# Mutating a minibinder against the ClpV1 Clp R domain

The target is the Clp R domain of the AAA+ ATPase ClpV1 from Pseudomonas aeruginosa.

Target sequence: FGKLNSLAYKAIEAATVFCKLRGNPYVELVHWFHQILQLPDSDLHQIVRQSGIDPARLAKDLTEALDRLPRGSTSITDLSSHVEEAVERGWVYGSLMFGESQVRTGYLVIGILKTPSLRHALTGLSAEFAKLKVEALTERFD

Starting binder sequence: SNAEKAEVIRDYRAGKREIRRKVNSLTDAEALARADSIVDFLREKYKGSKDPDVQALVEILAGGIYFFLFLMLIVKRVR

This is the structural model for those sequences.
């Protein structure tokens, strides 16, 4: 029950705090990806390096996407539907492929990329995410 | 069967809605007990299924109920 991967758990909590400090009403994918990229040991860092994504361009794109979010909320209303679905897809993927009850940041990325609406939302944050290849990522975790 | 798998997913989503609706009015212990009850319901309802994929799906989504509870408890604490 309390055996989540510590990096993913830290990123989830940090993204929720970040959302509140910005005054955003919903925790969004951009909060998650912004905070995961602050974790140098995360799967996402390795995926970015291996996929040829420009980290400076990605960071700029994520900052611009954050700036487009509504502000002025004094409390968080909820997780966005994109975040909820991404977590569910990553949980199901990790459980099916590895038999362990944990969420790694790489599982979240694969779950998103396999889900067309989530993939569109992700590439809408930054075109750099279009460089990710599901097949190569899937082989990385085998 | 595919019909059973669809029903498991519907029950799982109903369980999530119940957790979302109740979590702000419950203590953490009460919320956990509610999640335990939802998981017990899923396991009991589908325990007679002859489809091993249904049984596997039930266990995956039972874990998903507890993961969803953790997310909601984080949101509650930060809110």
């Amino acid at each position: 029950f309390g055996k989540l991967n510590s990096l993913a758990y830290k990123a989830i909590e940090a993204a929720t705090v970040f959302c509140k400090l910005r005054g955003n009403p919903y925790v969004e994918l951009v909060h998650w990806f912004h905070q995961i990229l602050q974790l140098p040991d995360s799967d996402l860092h390795q995926i970015v390096r291996q996929s040829g994504i420009d980290p400076a361009r990605l960071a700029k794109d994520l900052t611009e996407a954050l700036d487009r979010l509504p502000r002025g909320s004094t409390s968080i209303t909820d997780l966005s539907s994109h975040v909820e679905e991404a977590v569910e897809r990553g949980w199901v993927y990790g459980s099916l492929m590895f038999g362990e009850s944990q969420v790694r940041t790489g599982y979240l990325v694969i779950g998103i990329l396999k889900t067309p609406s989530l993939r569109h939302a992700l590439t809408g944050l930054s075109a750099e995410f279009a460089k990710l290849k599901v097949e190569a990522l899937t082989e990385r975790f085998d | 069967s595919n019909a059973e798998k669809a029903e498991v997913i519907r029950d799982y989503r109903a369980g999530k809605r119940e957790i979302r609706r109740k979590v702000n009015s419950l203590t953490d212990a009460e919320a956990l007990a509610r999640a335990d009850s939802i998981v017990d319901f899923l396991r009991e309802k589908y325990k007679g299924s002859k489809d091993p994929d249904v049984q596997a799906l039930v266990e995956i989504l039972a874990g998903g109920i507890y993961f969803f509870l953790f997310l909601m408890l984080i949101v509650k604490r930060v809110r």

All structures and binding outcomes here are computed predictions, and none has been measured in the lab.

## L69F

Problem: Does the L69F variant bind less well than the starting design, our first template?

Solution: No, it is predicted to bind about as well. In binder helix 3, L69 rests against target F1. The bulkier phenylalanine makes no lasting contact, while binder Y66 gains one with target K3, perhaps offsetting the loss. The template keeps L69.

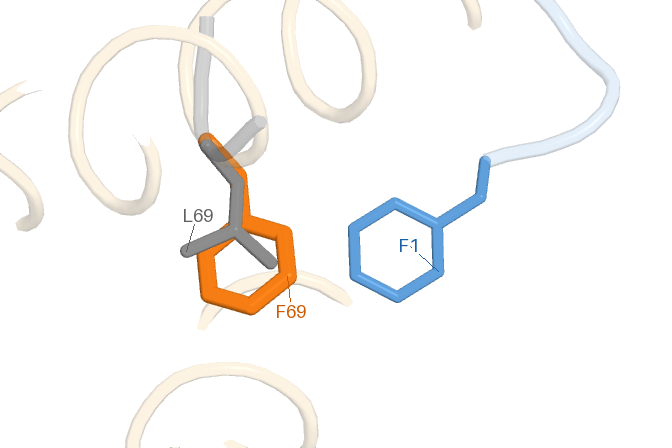
L69F beside target F1, with the old side chain in gray, the new one in orange and target residues in blue. The close-ups each come from a single predicted structure, whose polar contacts are dashed; some don't hold up in repeat predictions, and the text doesn't count them.

## L61T

Problem: Claim: L61T makes a better binder than the template. Agree or disagree?

Solution: Disagree; predicted binding is far worse. L61, in binder helix 3, only grazes target V92, yet with threonine the binder cannot be placed reliably. So light a contact hardly explains this. A polar, beta-branched residue may unsettle the helix or its packing. L61 stays.

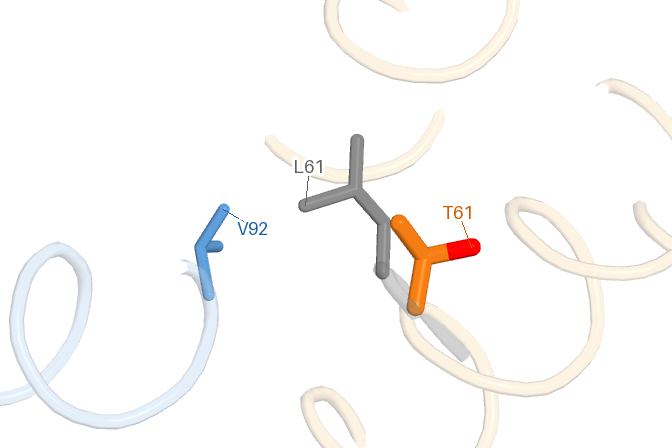
L61T beside target V92.

## R79M

Problem: Where does the R79M variant stand relative to the template?

Solution: Far behind in predicted binding. R79, the binder's last residue, makes a backbone hydrogen bond with target K20 and also bonds to the backbone of target I76 and T77. Methionine leaves the binding mode uncertain, plausibly because its side chain cannot donate hydrogen bonds to that loop. The mutation is dropped.

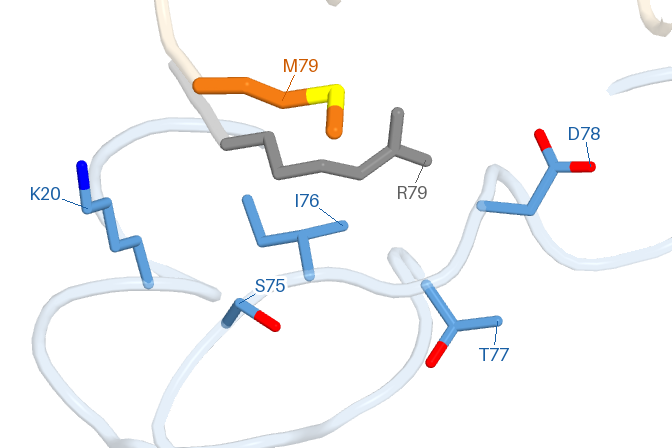
R79M with target K20, I76 and T77.

## F67N

Problem: True or false: F67N weakens binding.

Solution: False, binding is predicted to strengthen. F67, in binder helix 3, sits among target L4, I12, V87, W91 and V103. Asparagine merely brushes target K3, L4, W91 and V103, while binder I74 gains contact with target E13. Giving up hydrophobic packing usually hurts, so perhaps the large ring keeps the helix from settling. This variant becomes the template.

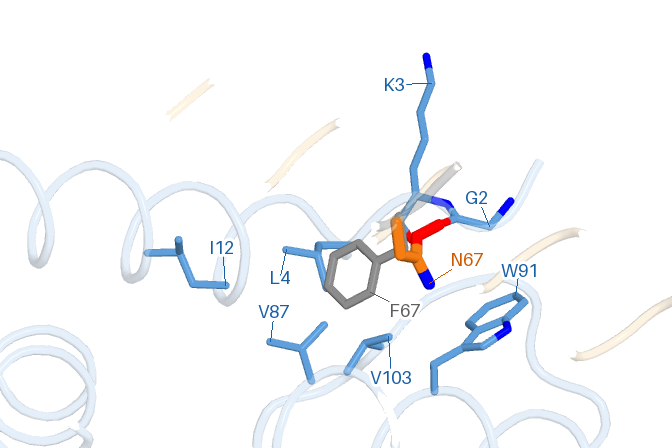
F67N among target K3, L4, I12, V87, W91 and V103.

## I60N

Problem: Does the I60N variant outperform the template?

Solution: No, it is predicted to underperform badly. I60, in binder helix 3, nestles against target V92, S95 and L96 and makes a backbone hydrogen bond with target W91. With asparagine, no dependable complex emerges. This largely greasy patch probably needs a nonpolar partner, and I60 stays.

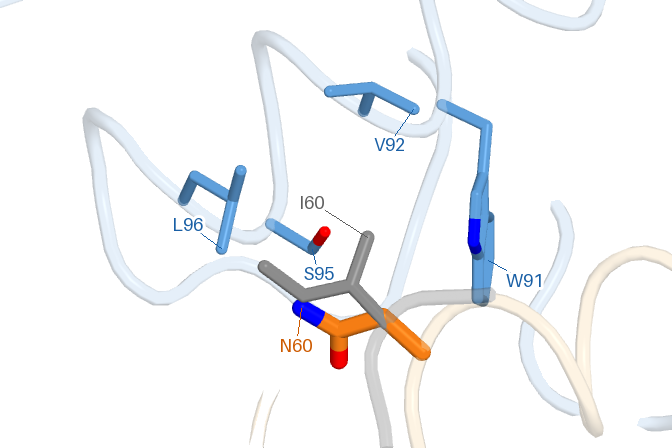
I60N with target W91, V92, S95 and L96.

## R43M

Problem: What is the binding consequence of R43M, in brief?

Solution: Predicted binding is essentially unaltered. Neither side chain engages the target steadily from binder helix 2. Elsewhere, binder D28 and L73 meet target F1, and binder Y66 meets target K3, without clear benefit. The template keeps R43.

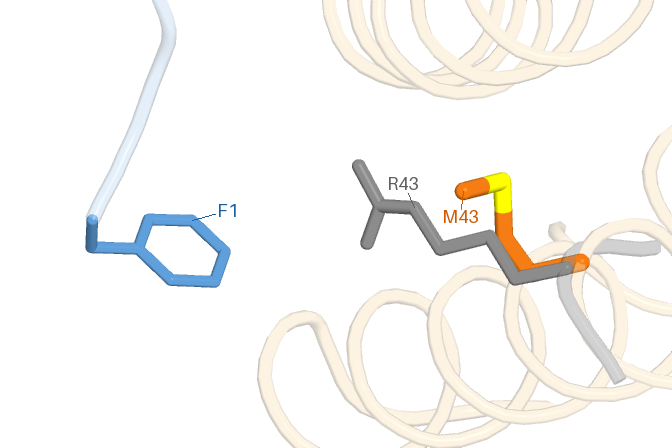
R43M with target F1.

## Q55L

Problem: Does the Q55L variant bind less well than the template?

Solution: No, it is predicted to bind better. Neither residue at this position in binder helix 3 holds a target contact, so the interface does not explain the gain. Leucine might stabilize the binder's own fold. Q55L joins F67N in the template.

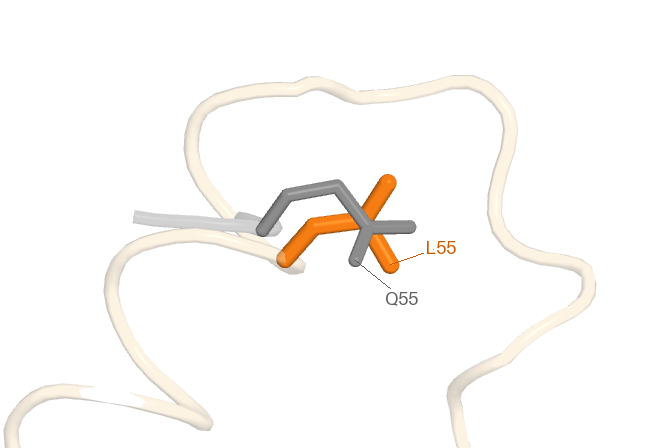
Q55L, with no target residue close enough to show.

## Y12H

Problem: Claim: Y12H improves on the template. Agree or disagree?

Solution: Disagree; computed binding is much worse. Y12, in binder helix 1, lies against target E88 and hydrogen bonds to it, whereas histidine scarcely reaches it, probably being too short. Binder R77 also loses a salt bridge to target E13, and binder L71 leaves target Y9. New contacts from binder N67 and I74 do not compensate, so Y12 stays.

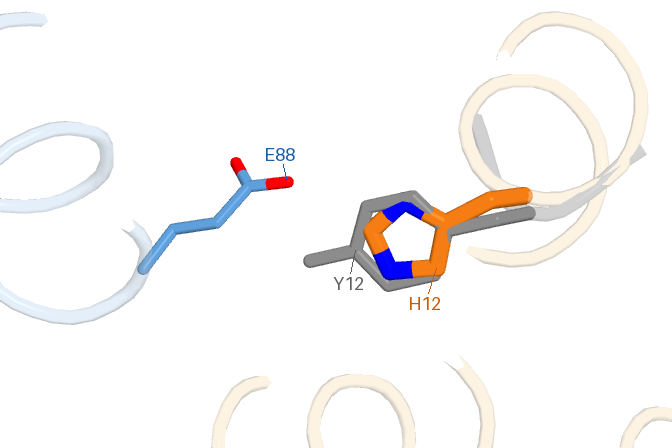
Y12H beside target E88.

## R20E

Problem: Where does R20E place the binder relative to the template?

Solution: Far behind, according to the prediction. R20, in binder helix 1, forms salt bridges with target D78 and E84. Glutamate puts a negative charge beside both acids, making repulsion the likely cause. Binder K16 and F68 also lose their hold on target E84. The template keeps R20.

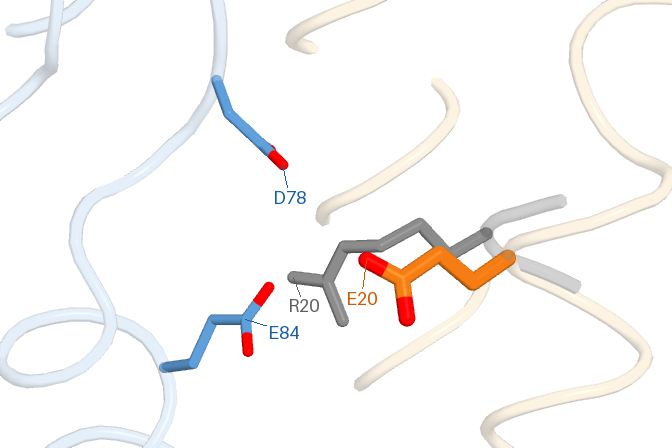
R20E with target D78 and E84.

## R34L

Problem: True or false: R34L makes a weaker binder.

Solution: True, predicted binding weakens. Neither residue has a persistent target contact from binder helix 2, so the effect is presumably indirect. Binder N67 and L71 let go of target Y9, while N67 picks up target K3 and binder F70 meets target G2, suggesting that helix 3 shifts. R34 stays.

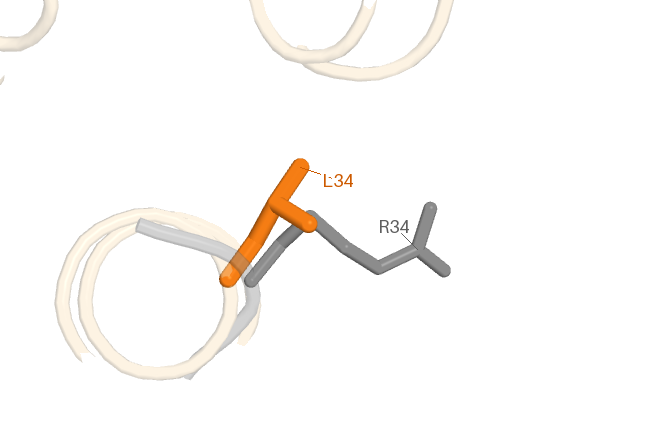
R34L, with no target residue close enough to show.

## N67V

Problem: Does the N67V variant outperform the template?

Solution: No, it is expected to underperform. In the current template, binder N67 touches target Y9 and hydrogen bonds to it. Valine leans on target F1 and W91 instead, while binder L71 loses target Y9 and I12, and binder M72 loses target L79. Both valine and phenylalanine trail asparagine, so polarity or shape may matter as well as size. N67 is retained.

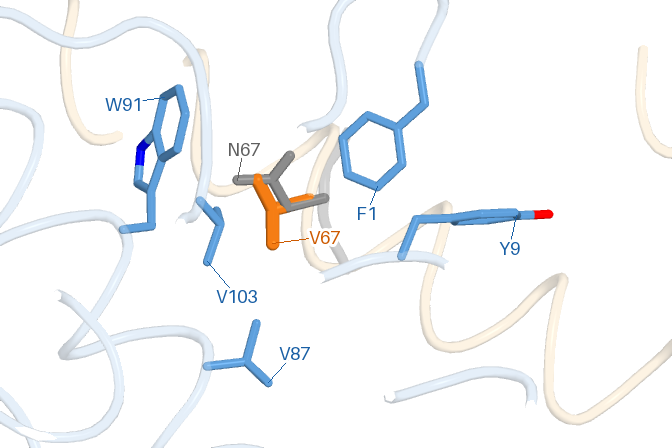
N67V among target F1, Y9 and W91.

## D53E

Problem: How would you sum up the effect of D53E on binding?

Solution: Little change is predicted. The mutation lengthens a side chain in binder helix 3 and preserves its charge, and neither version settles against the target. Binder N67 gains contact with target W91 to no evident advantage. D53 stays.

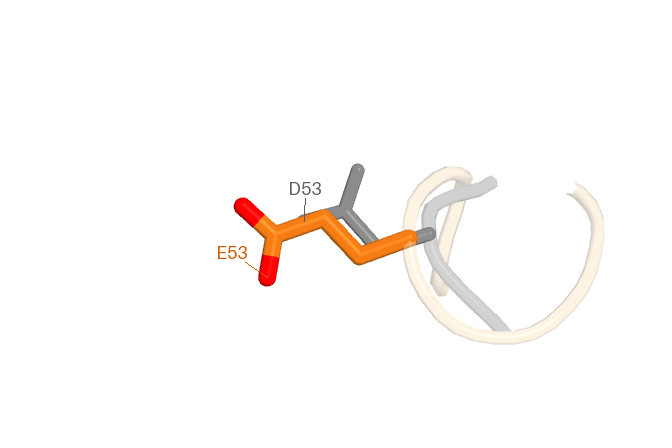
D53E, with no target residue close enough to show.

## R79Q

Problem: Does the R79Q variant bind less well than the template?

Solution: No, modelled binding is about the same. At the binder's tip, glutamine keeps the hydrogen bonds to target K20 and I76 but loses the one to target T77. It also rests against I76, as binder V75 now does. Set beside R79M, this suggests that hydrogen bonding matters more here than positive charge. The template keeps R79.

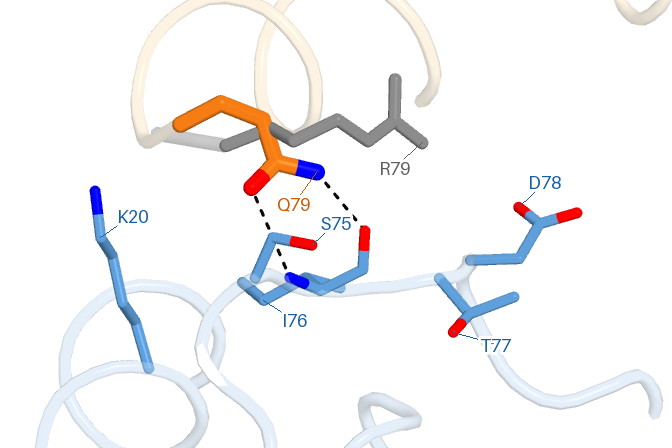
R79Q with target K20, I76 and T77.

## M72K

Problem: Claim: the M72K variant binds better than the template. Agree or disagree?

Solution: Agree, it is predicted to bind better. M72, in binder helix 3, touches target L79. Lysine trades that contact for salt bridges with target D78 and E84, although binder K16 loses its own bridge to E84. Another positive charge facing these acids appears worth the trade. M72K enters the template.

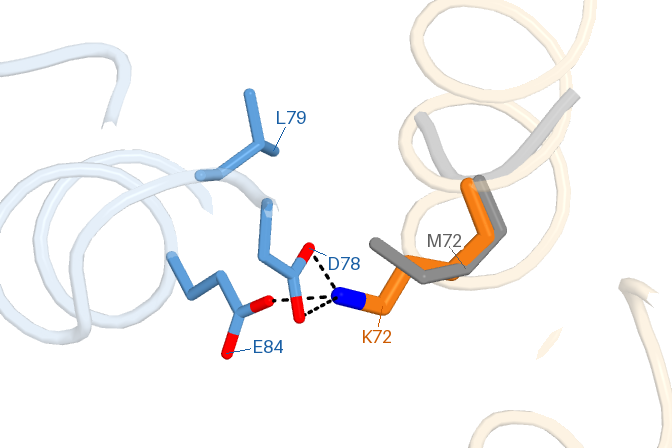
M72K with target D78, L79 and E84.

## L26M

Problem: Where does the L26M variant stand against the template?

Solution: Roughly level in predicted binding. Position 26 lies in a binder loop, where neither hydrophobic residue makes a stable target contact. Binder F68 slips off target E84 at no clear cost. L26 stays.

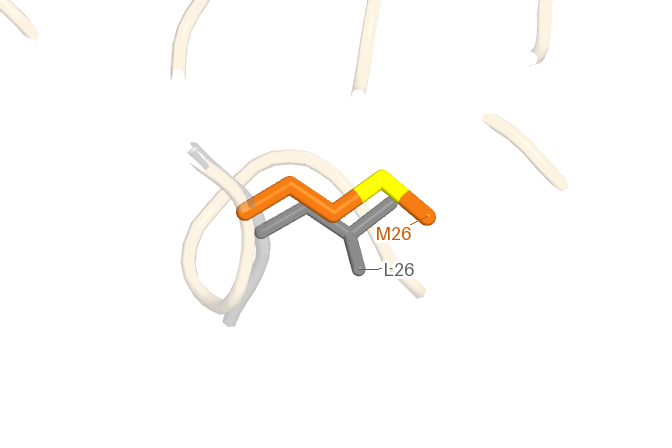
L26M, with no target residue close enough to show.

## V75L

Problem: True or false: V75L weakens binding.

Solution: True, computed binding is weaker. V75, in binder helix 3, fits against target L79, whereas leucine reaches target I76 and D78. Binder N67 and L71 gain contacts, but binder I74 loses target T16 and binder V78 no longer packs against target K20. The longer side chain may nudge the end of the helix out of place. V75 stays.

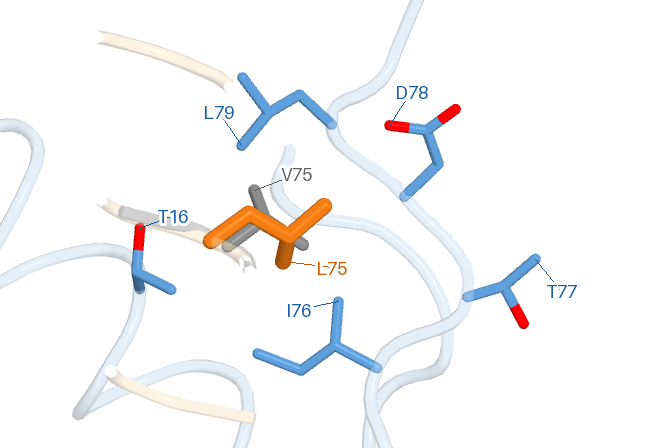
V75L with target T16, I76, D78 and L79.

## The resulting design: F67N+Q55L+M72K

The best design overall carries F67N+Q55L+M72K. It is predicted to bind far better than the start, with a confidently modelled interface.

Final binder sequence: SNAEKAEVIRDYRAGKREIRRKVNSLTDAEALARADSIVDFLREKYKGSKDPDVLALVEILAGGIYNFLFLKLIVKRVR

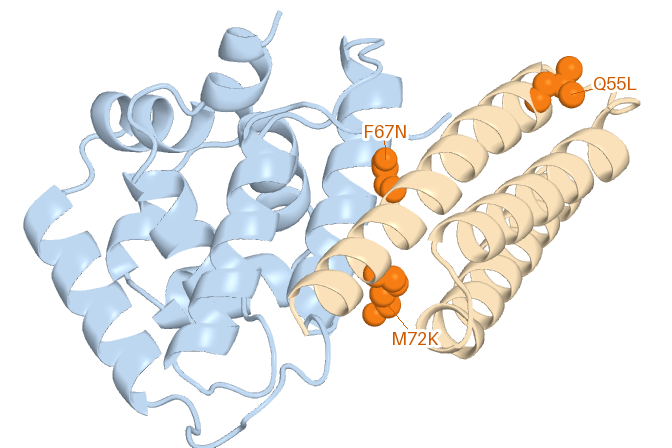
The final complex, with the target in pale blue, the binder in pale orange and the side chains that differ from the start as orange spheres.

## What this target wants from a binder

The predictions favor a helix with a well-fitted hydrophobic face. Binder I60 covers target V92, S95 and L96, binder L71 and V75 meet target L79, and binder I74 and V78 gather around target T16. Avoid polar asparagine at binder position 60 and the longer leucine at 75. Binder position 67 is the exception on this face: asparagine beats both hydrophobic residues tried, although its bond to target Y9 does not persist in the final model.

Opposite the target's acids, the predictions favor positive charges and hydrogen bond donors with enough reach. Binder R20 and K72 pair with target D78 and E84, while binder Y12 and K16 engage target E88. An acid at binder position 20 or histidine at 12 carries a large predicted cost. At binder position 79, arginine or glutamine can bond to the target's loop backbone, and methionine is best avoided.

Finally, the predictions favor binder L55, L61 and R34, which have little or no target contact and may support the fold that presents the interface. Avoid assuming that a position is free to change just because it hardly meets the target.